The target is a bacterial addiction module antidote protein of the HigA family, the antitoxin half of a toxin-antitoxin pair.

Target sequence: MSIRTEDLATMDFSDVATGEKLPPIHPGEILLEEFLKPMGITQYRLAKEIGVPQRRIGEIVAGKRAITADTGLRLSRFFGLNDSFWVGLQTDYDVEMARDKLADTLVAIQPWKENHQTFS

The binder is a 69-residue miniprotein whose two helices, joined by a loop, lie against the target.

Starting binder sequence: MSEEDKKEKKELKKEFEREARWFELVYKQFEKGLNSGDITEEEIVSIIFILFMMLSKLEELLEKILSFQ

Predicted starting complex, target first:
Amino acid sequence: MSIRTEDLATMDFSDVATGEKLPPIHPGEILLEEFLKPMGITQYRLAKEIGVPQRRIGEIVAGKRAITADTGLRLSRFFGLNDSFWVGLQTDYDVEMARDKLADTLVAIQPWKENHQTFS
Amino acid sequence: MSEEDKKEKKELKKEFEREARWFELVYKQFEKGLNSGDITEEEIVSIIFILFMMLSKLEELLEKILSFQ
Repeated sequence: MSIRTEDLATMDFSDVATGEKLPPIHPGEILLEEFLKPMGITQYRLAKEIGVPQRRIGEIVAGKRAITADTGLRLSRFFGLNDSFWVGLQTDYDVEMARDKLADTLVAIQPWKENHQTFS
Repeated sequence: MSEEDKKEKKELKKEFEREARWFELVYKQFEKGLNSGDITEEEIVSIIFILFMMLSKLEELLEKILSFQ
């Protein structure tokens, strides 16, 4: 069965919109749901294959541990992805988390260009 | 449409939105690799395979959502 363009145009997602800001997506969620589960790879098997403690994988997929450069490179090698793939996901998550926490603080910082336009 | 059908359709729409967000994040990393040149042909194939699997999930969810008509 194929999906037609007019069917997409009539879809309404307003009933799932809550007005609350959704939390940033931890890369461990993507690792679990889009890589491990579809590929039938257990967390134990992954940890063994990339040479890290199983607890590290468990904490990453639970969103309790960041993907470091070390772990990210191991994951990228295992899945055949570019070196920056997992670290990039983690960086985006970290920035979103920090932005949420620093909202008032960041507004108080005056950009250099607005105060010190002449740098020559 | 029954209350149970409305609940199931709503949950499917939430699942679709979540999957679409995951797709966007994976695609963003693919796009960054392409723009920087820091990605090999083999790595492009691997990421495209992942993106196709994610699109297949989105299509299945959409079909289920549309079946409530």

The site on the target gathers three stretches: the beginning of the chain, from Met1 to Ile25; a helical region from Glu29 to Met39; and a later stretch from Phe79 to Glu96. Its surface is mixed. Greasy residues such as Phe13, Ile25, Phe35 and Phe85 sit among acids such as Asp15, Glu29, Glu34 and Asp92.

A structure prediction model produced both the structures and the binding outcomes described here; none of them was measured. Whether any of these designs binds in reality is unknown.

## Mutant 1: E19L, E43M and K57S

What happens when helix 1 takes the replacement E19L while helix 2 takes E43M and K57S? The mutant is predicted to diminish binding by a large margin, so the starting design remains the best design so far.

The binder's Glu19 sits near target Glu34, a pairing of like charges, but Leu19 finds no lasting contact in its place. Met43 keeps Asn82 and loses Leu81, while Ser57 gains a hydrogen bond to Glu34. The whole pose also moves: binder Trp22 gives up Ile25, Glu29 and Glu33, and Arg18 takes them over. With three replacements and a shifted pose, no single one can be blamed.

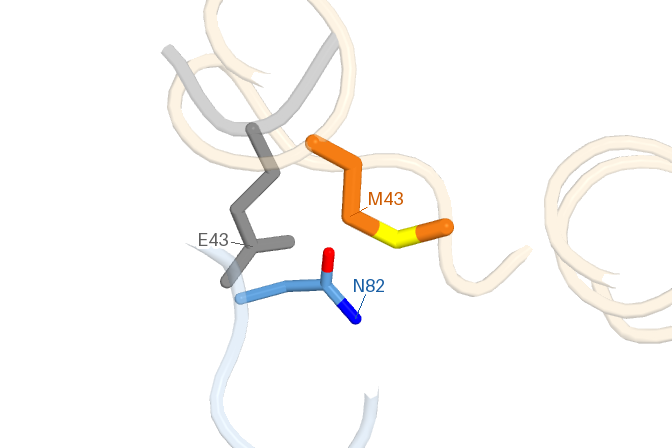
E43M with target Asn82, the old binder laid onto the new pose; the old side chain is gray, the new one orange and the target blue. Only one of the repeated predictions is pictured each time, with dashes for its possible hydrogen bonds; the text goes by what most predictions agree on, which may be fewer bonds.

## Mutant 2: M54A

Position 54 is in helix 2. What does trimming its long side chain, by M54A, do? The replacement is predicted to be beneficial, and the mutant becomes the best design so far.

Met54 rests against target Glu34, whereas Ala54 hardly reaches it. Fewer contacts come with a better score, perhaps because a greasy side chain gains little beside a charged acid.

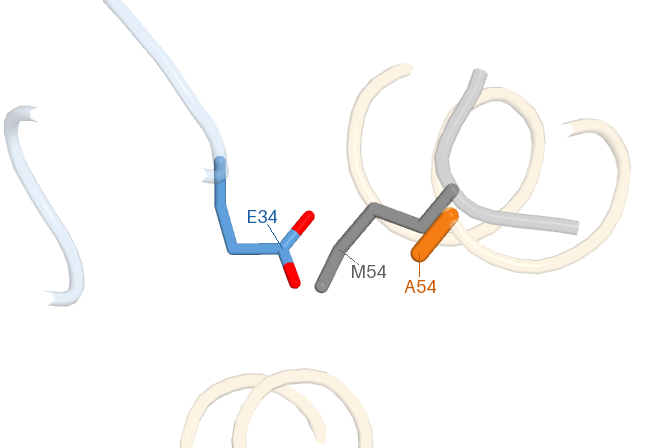
M54A, with target Glu34.

## Mutant 3: R21Y, I50L and L66E

Can helix 1 accept R21Y while helix 2 accepts I50L and L66E? This mutant scores far below the best design so far, which is kept.

Arg21 packs against target Leu22 and Ile25 and hydrogen-bonds to the backbone of Pro23; Tyr21 keeps only Ile25. Leu50 holds on to Phe35 and adds Leu81 and Phe85, so that exchange looks harmless on contacts alone. Leu66 touches Ile3, Asp7 and Met11, but Glu66 retains only Met11. An acid probably suits a spot beside greasy residues and Asp7 poorly, though the three replacements cannot be separated.

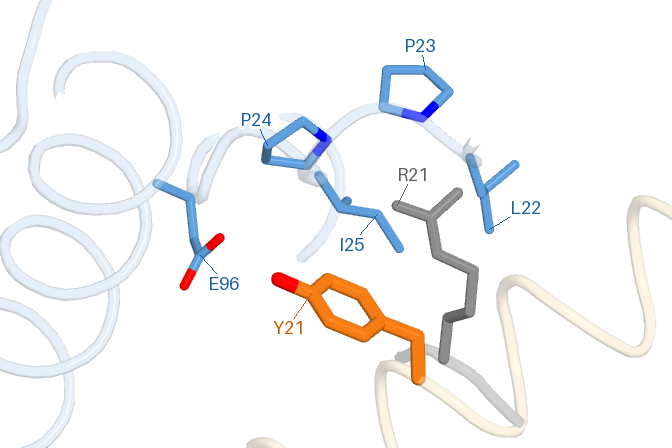
R21Y, with target Leu22, Pro23, Pro24, Ile25 and Glu96.

## Mutant 4: F16Y, K32I and E59L

How does the design respond to F16Y and K32I in helix 1 together with E59L in helix 2? It is inferior by the score, and the best design so far does not change.

Phe16 packs on target Phe13, while Tyr16 turns up against Val16 instead. Lys32 has a salt bridge with Asp92 that Ile32, having no charge, cannot form. Leu59 loses the contact Glu59 makes with Ile3. Nearby, binder Lys13 lets go of Phe13 and the backbone of Asp12, although Lys9 gains a salt bridge with Asp15. The lost charge pairing may contribute, but the trial does not isolate it.

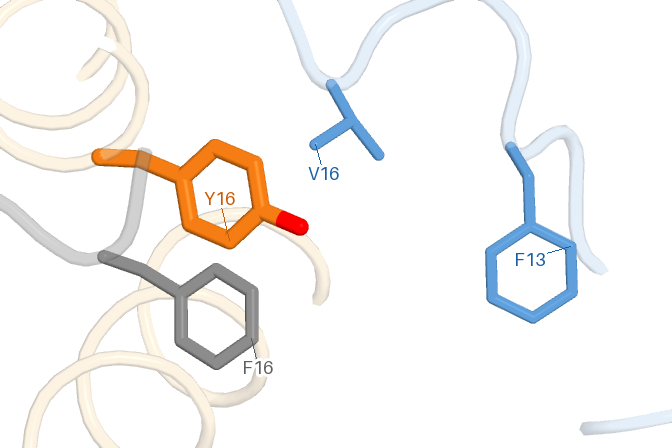
F16Y, with target Phe13 and Val16.

## Mutant 5: K6L

Does it matter if the lysine near the start of helix 1 becomes greasy, through K6L? The replacement is predicted to be neutral, and the best design so far stays in place.

Neither Lys6 nor Leu6 makes a steady contact with the target, which fits the absence of any real change.

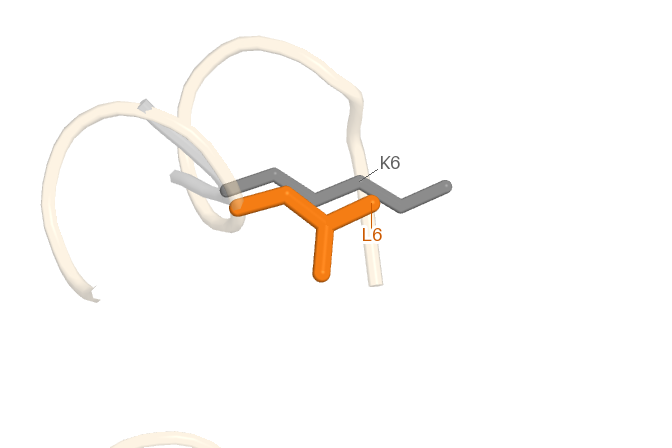
K6L; no target residue is close enough to be drawn.

## Mutant 6: Q29R

Gln29 lies in the second half of helix 1. Would a longer, positively charged side chain, Q29R, serve there? By the score the mutant is far inferior, and it is not carried forward.

The result is not obvious from position 29 itself. Arg29 still packs on target Phe85, Gly88 and Leu89, and it trades glutamine's hydrogen bond to Asp92 for a salt bridge. Around it, however, binder Lys28 and Lys32 both lose their salt bridges with Asp92, and Ile39 leaves Asn82. One inference is that a third positive charge crowds the two lysines around a single acid.

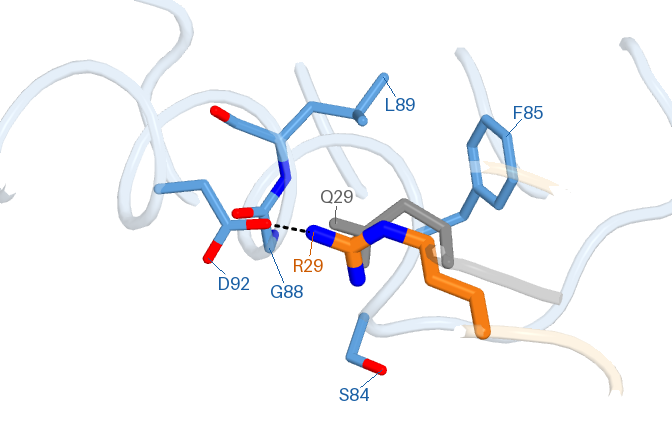
Q29R, with target Ser84, Phe85, Gly88, Leu89 and Asp92.

## Mutant 7: L66A

Near the end of helix 2, how much does the bulk of Leu66 matter when L66A removes most of it? Hardly at all: the mutant scores level with the best design so far, which is retained.

Leu66 packs on target Ile3, Asp7 and Met11. Ala66 only grazes Ile3 and Met11, so this edge of the interface seems to tolerate a smaller side chain.

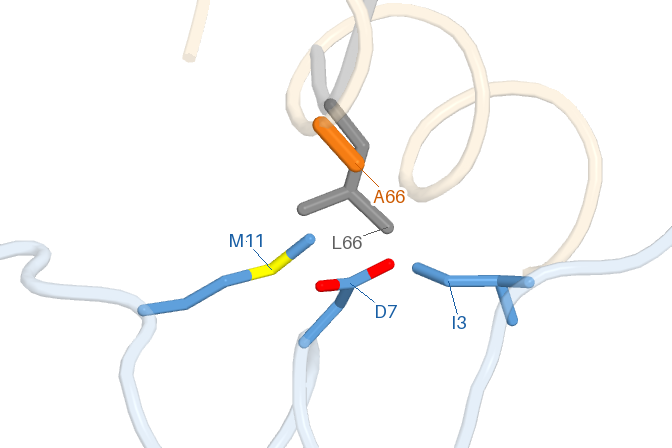
L66A, with target Ile3, Asp7 and Met11.

## Mutant 8: F16Y, E19S and Q29R

What if helix 1 takes F16Y, E19S and Q29R at once? The combination is predicted to be strongly deleterious, and the best design so far survives it.

This time Tyr16 stays on target Phe13, as Phe16 does. Ser19 removes the like charge near Glu34 and touches that residue only lightly, while binder Arg18 gains a salt bridge with Glu29. At position 29 the earlier pattern returns: Arg29 reaches Asp92, and Lys28 and Lys32 lose it. Since Q29R alone does similar harm, it is a likely contributor; the other two replacements remain unjudged.

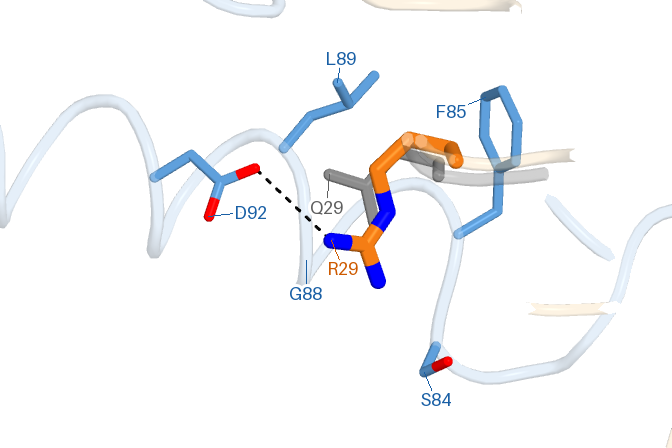
Q29R, with target Ser84, Phe85, Gly88, Leu89 and Asp92.

## Mutant 9: L62M

Is one greasy side chain as good as another at position 62 of helix 2, where L62M swaps a branched one for a flexible one? The score barely registers the difference, and the best design so far is unchanged.

Leu62 packs on target Ile3 and Met11, yet Met62 settles on nothing steadily. The contacts alone would suggest a loss, and they do not explain why none appears.

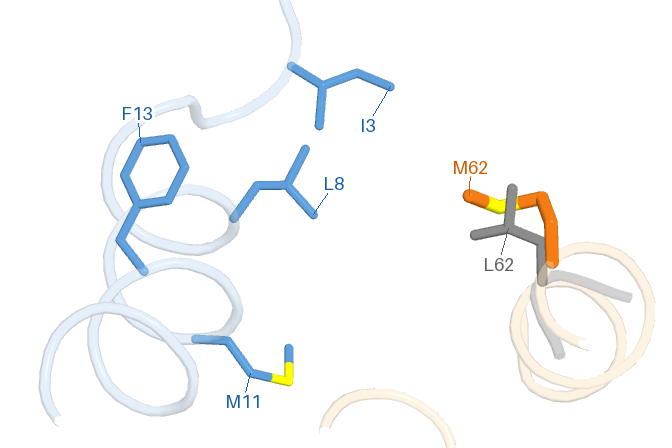
L62M, with target Ile3, Leu8, Met11 and Phe13.

## Mutant 10: Q29V

If position 29 is given a small greasy side chain instead, through Q29V, does the design hold up? It does not: binding is predicted to diminish greatly, and the replacement is dropped.

Val29 still packs on target Phe85 and Leu89, but it loses Gly88 and the hydrogen bond to Asp92. Binder Trp22 also moves off Ile25 and Glu29 towards Phe35. Valine has no polar group to offer Asp92, which probably accounts for part of the loss.

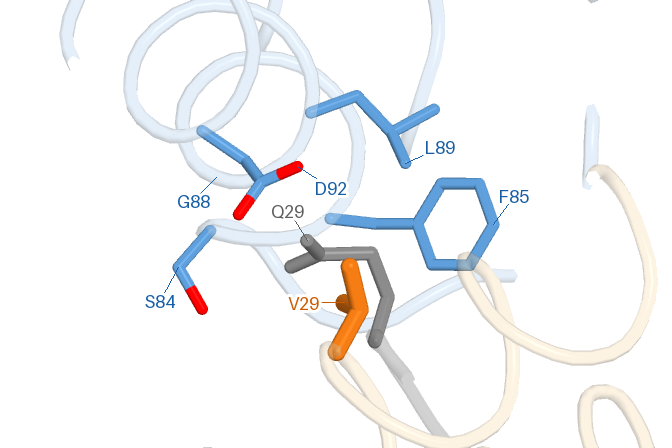
Q29V, with target Ser84, Phe85, Gly88, Leu89 and Asp92.

## Mutant 11: L25R, E42D and S46A

What do L25R in helix 1 and the pair E42D and S46A in helix 2 do together? They put the mutant far below the best design so far, which stands.

Arg25 keeps Leu25's contacts with target Ile25 and Ile30 and adds a salt bridge with Glu96. Asp42 brushes Gly80 just as Glu42 does. Ala46 cannot replace Ser46's hydrogen bond to the backbone of Gly80. Elsewhere, binder Trp22 loses Ile30 and Ile39 loses Asn82. A charge placed between two isoleucines may be costly despite its new partner, but the lost serine could matter as well.

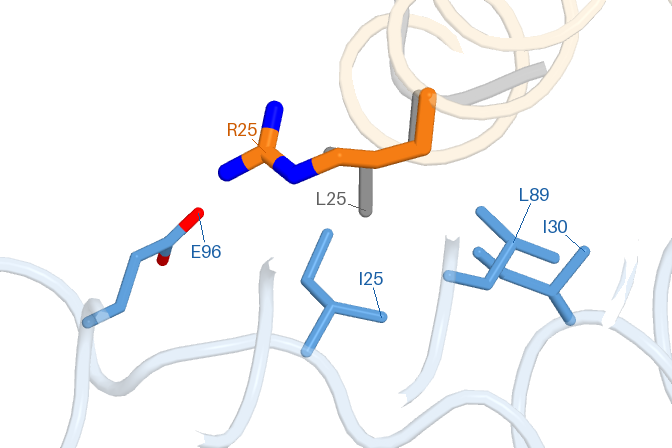
L25R, with target Ile25, Ile30, Leu89 and Glu96.

## Mutant 12: K10R, I50F and E59I

Can helix 1 take K10R while helix 2 takes I50F and E59I? Yes, but without profit: the set is predicted to be neutral, and the best design so far is kept.

Arg10 adds Asp15 to lysine's contact with target Val16. Phe50 stays on Phe35 and spreads to Met39, Phe79 and Leu81, while Ile59 nearly loses Ile3. Gains and losses may cancel, or each may count for little; the trial cannot tell.

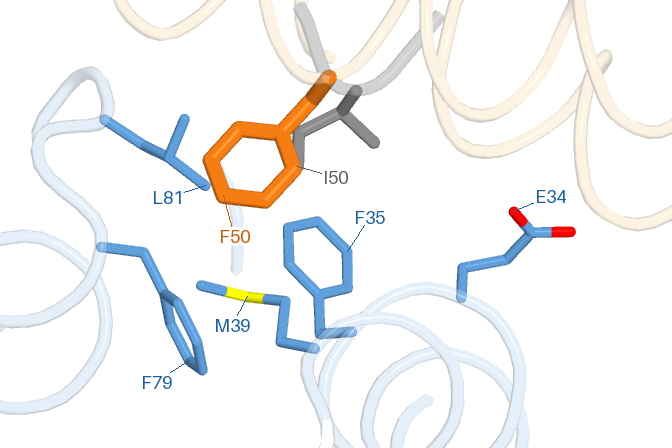
I50F, with target Glu34, Phe35, Met39, Phe79 and Leu81.

## Mutant 13: K28H

Lys28 is in helix 1. Does the design need a full lysine there, or will K28H do? The score comes out about even, and the best design so far remains.

Lys28 has a salt bridge with target Asp92, which His28 only brushes. Lys32 still pairs with that acid, which may be why the loss is tolerated. Binder Arg18 also gains a salt bridge with Glu29.

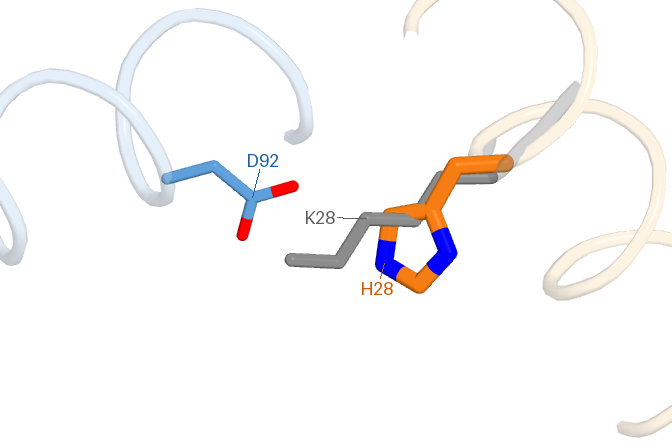
K28H, with target Asp92.

## Mutant 14: K7E, E17R and W22R

Helix 1 now takes three changes of charge: K7E, E17R and W22R. Where does that leave the design? It is superior by the score, and all three replacements are carried forward in the new best design so far.

Arg22 keeps every packing contact of Trp22, with target Ile25, Glu29, Ile30, Glu33 and Glu34, and replaces the tryptophan's hydrogen bond to Glu29 with salt bridges to Glu29 and Glu34. Arg17 hydrogen-bonds to the backbone of Val16 and Glu20 and packs on Leu22, where Glu17 barely makes contact. Binder Arg18 and Arg21 gain salt bridges with Glu29 and Glu96, although Arg21 gives up the backbone of Pro23. Residue 7 touches nothing before or after. Positive charge facing an acidic patch is a plausible reason, but the replacements are not tested singly.

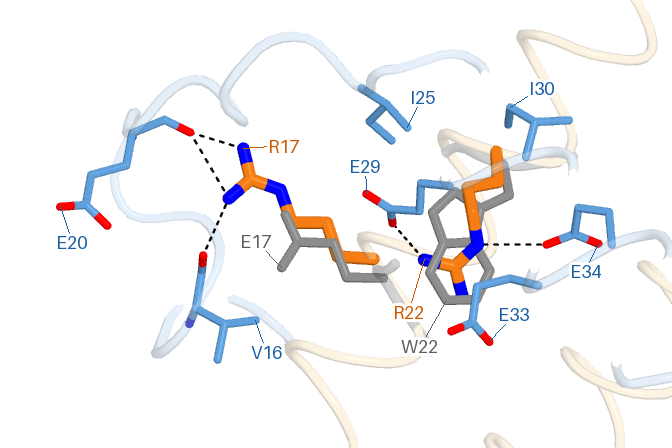
W22R and E17R, with target Val16, Glu20, Ile25, Glu29, Ile30, Glu33 and Glu34.

## Mutant 15: K6L

Does K6L behave differently now that helix 1 carries new charges? The mutant again scores about the same, and the best design so far is not replaced.

Leu6, like Lys6, has no steady partner on the target, so position 6 appears to lie outside the interface in this setting too.

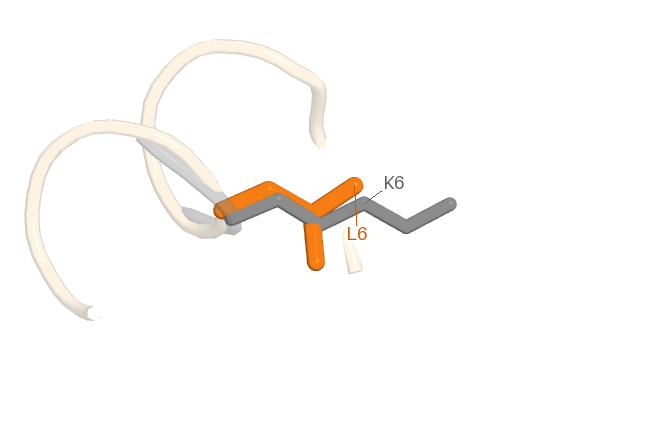
K6L; no target residue is close enough to be drawn.

## Mutant 16: G33F, E43A and A54L

What follows from adding bulk with G33F in helix 1 and A54L in helix 2, while E43A trims a side chain? A large predicted loss follows, and the best design so far stands.

Phe33 packs on target Asn82, which Gly33 hardly meets, and Leu54 packs on Glu34. Ala43 loses Glu43's contacts with Leu81 and Asn82. Binder Ile47 is pushed off Leu81 and Phe85, and Phe30 occupies both. The added bulk may disturb the packing of neighbours, though the blame cannot be divided among the three.

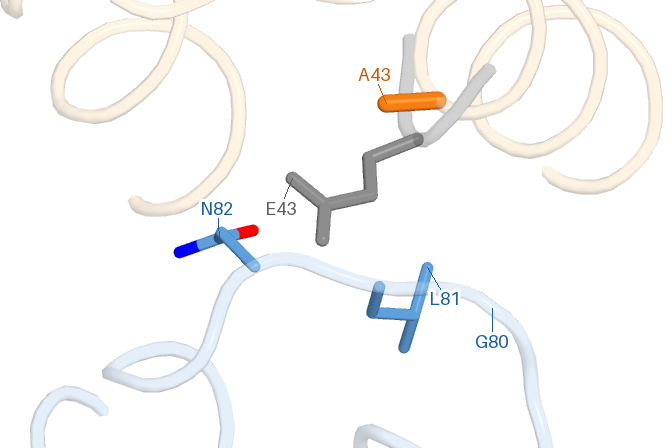
E43A, with target Gly80, Leu81 and Asn82.

## The design that results

The overall best is the mutant carrying M54A, K7E, E17R and W22R. It is predicted to be far superior to the starting design.

Final binder sequence: MSEEDKEEKKELKKEFRREARRFELVYKQFEKGLNSGDITEEEIVSIIFILFMALSKLEELLEKILSFQ

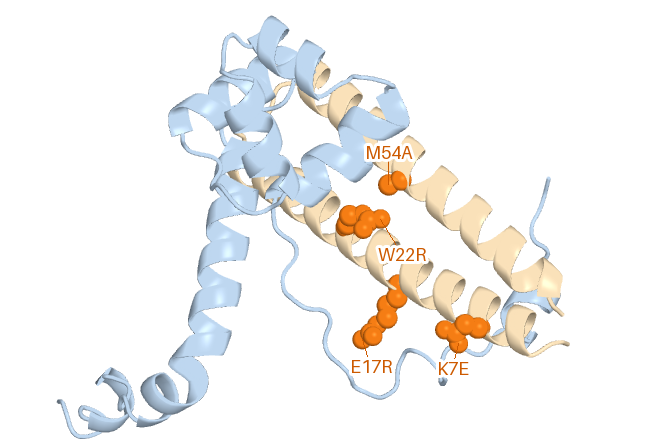
The whole final complex, target pale blue and binder pale orange, with the side chains that differ from the start as orange spheres.

## What this target wants from a binder

The predictions favor a helix 1 rich in positive charge where it faces the target's acids. In the final model, Arg18 and Arg22 meet Glu29, Arg22 also meets Glu34, Arg21 meets Glu96, and Lys28 and Lys32 share Asp92. Not every charge is essential, since K28H costs nothing by the score.

Position 29 gives the clearest lesson. Glutamine, polar but uncharged, is preferred there; arginine and valine each score far worse as single replacements. More charge is therefore not always better, even beside an acid.

Leu25 packs on target Ile25 and Ile30 and is best left greasy, a tentative reading because L25R arrives with other replacements. On helix 2, Ile47 and Ile50 cover Leu81, Phe85 and Phe35; phenylalanine at 50 is tolerated in company. Ser46 and Glu43 meet the loop from Gly80 to Asn82 and are prudent to keep, though neither is tested alone.

Beside Glu34, position 54 favors a small alanine over methionine, and the poor showing of leucine there, in a mixed mutant, agrees. Towards the end of helix 2, Leu62 and Leu66 leave room for variation: L62M and L66A are both neutral, while an acid at 66 appears only in a mutant that fares badly. Position 6 is free to vary. The predictions advise against bulky greasy groups beside Glu34 and against altering Gln29.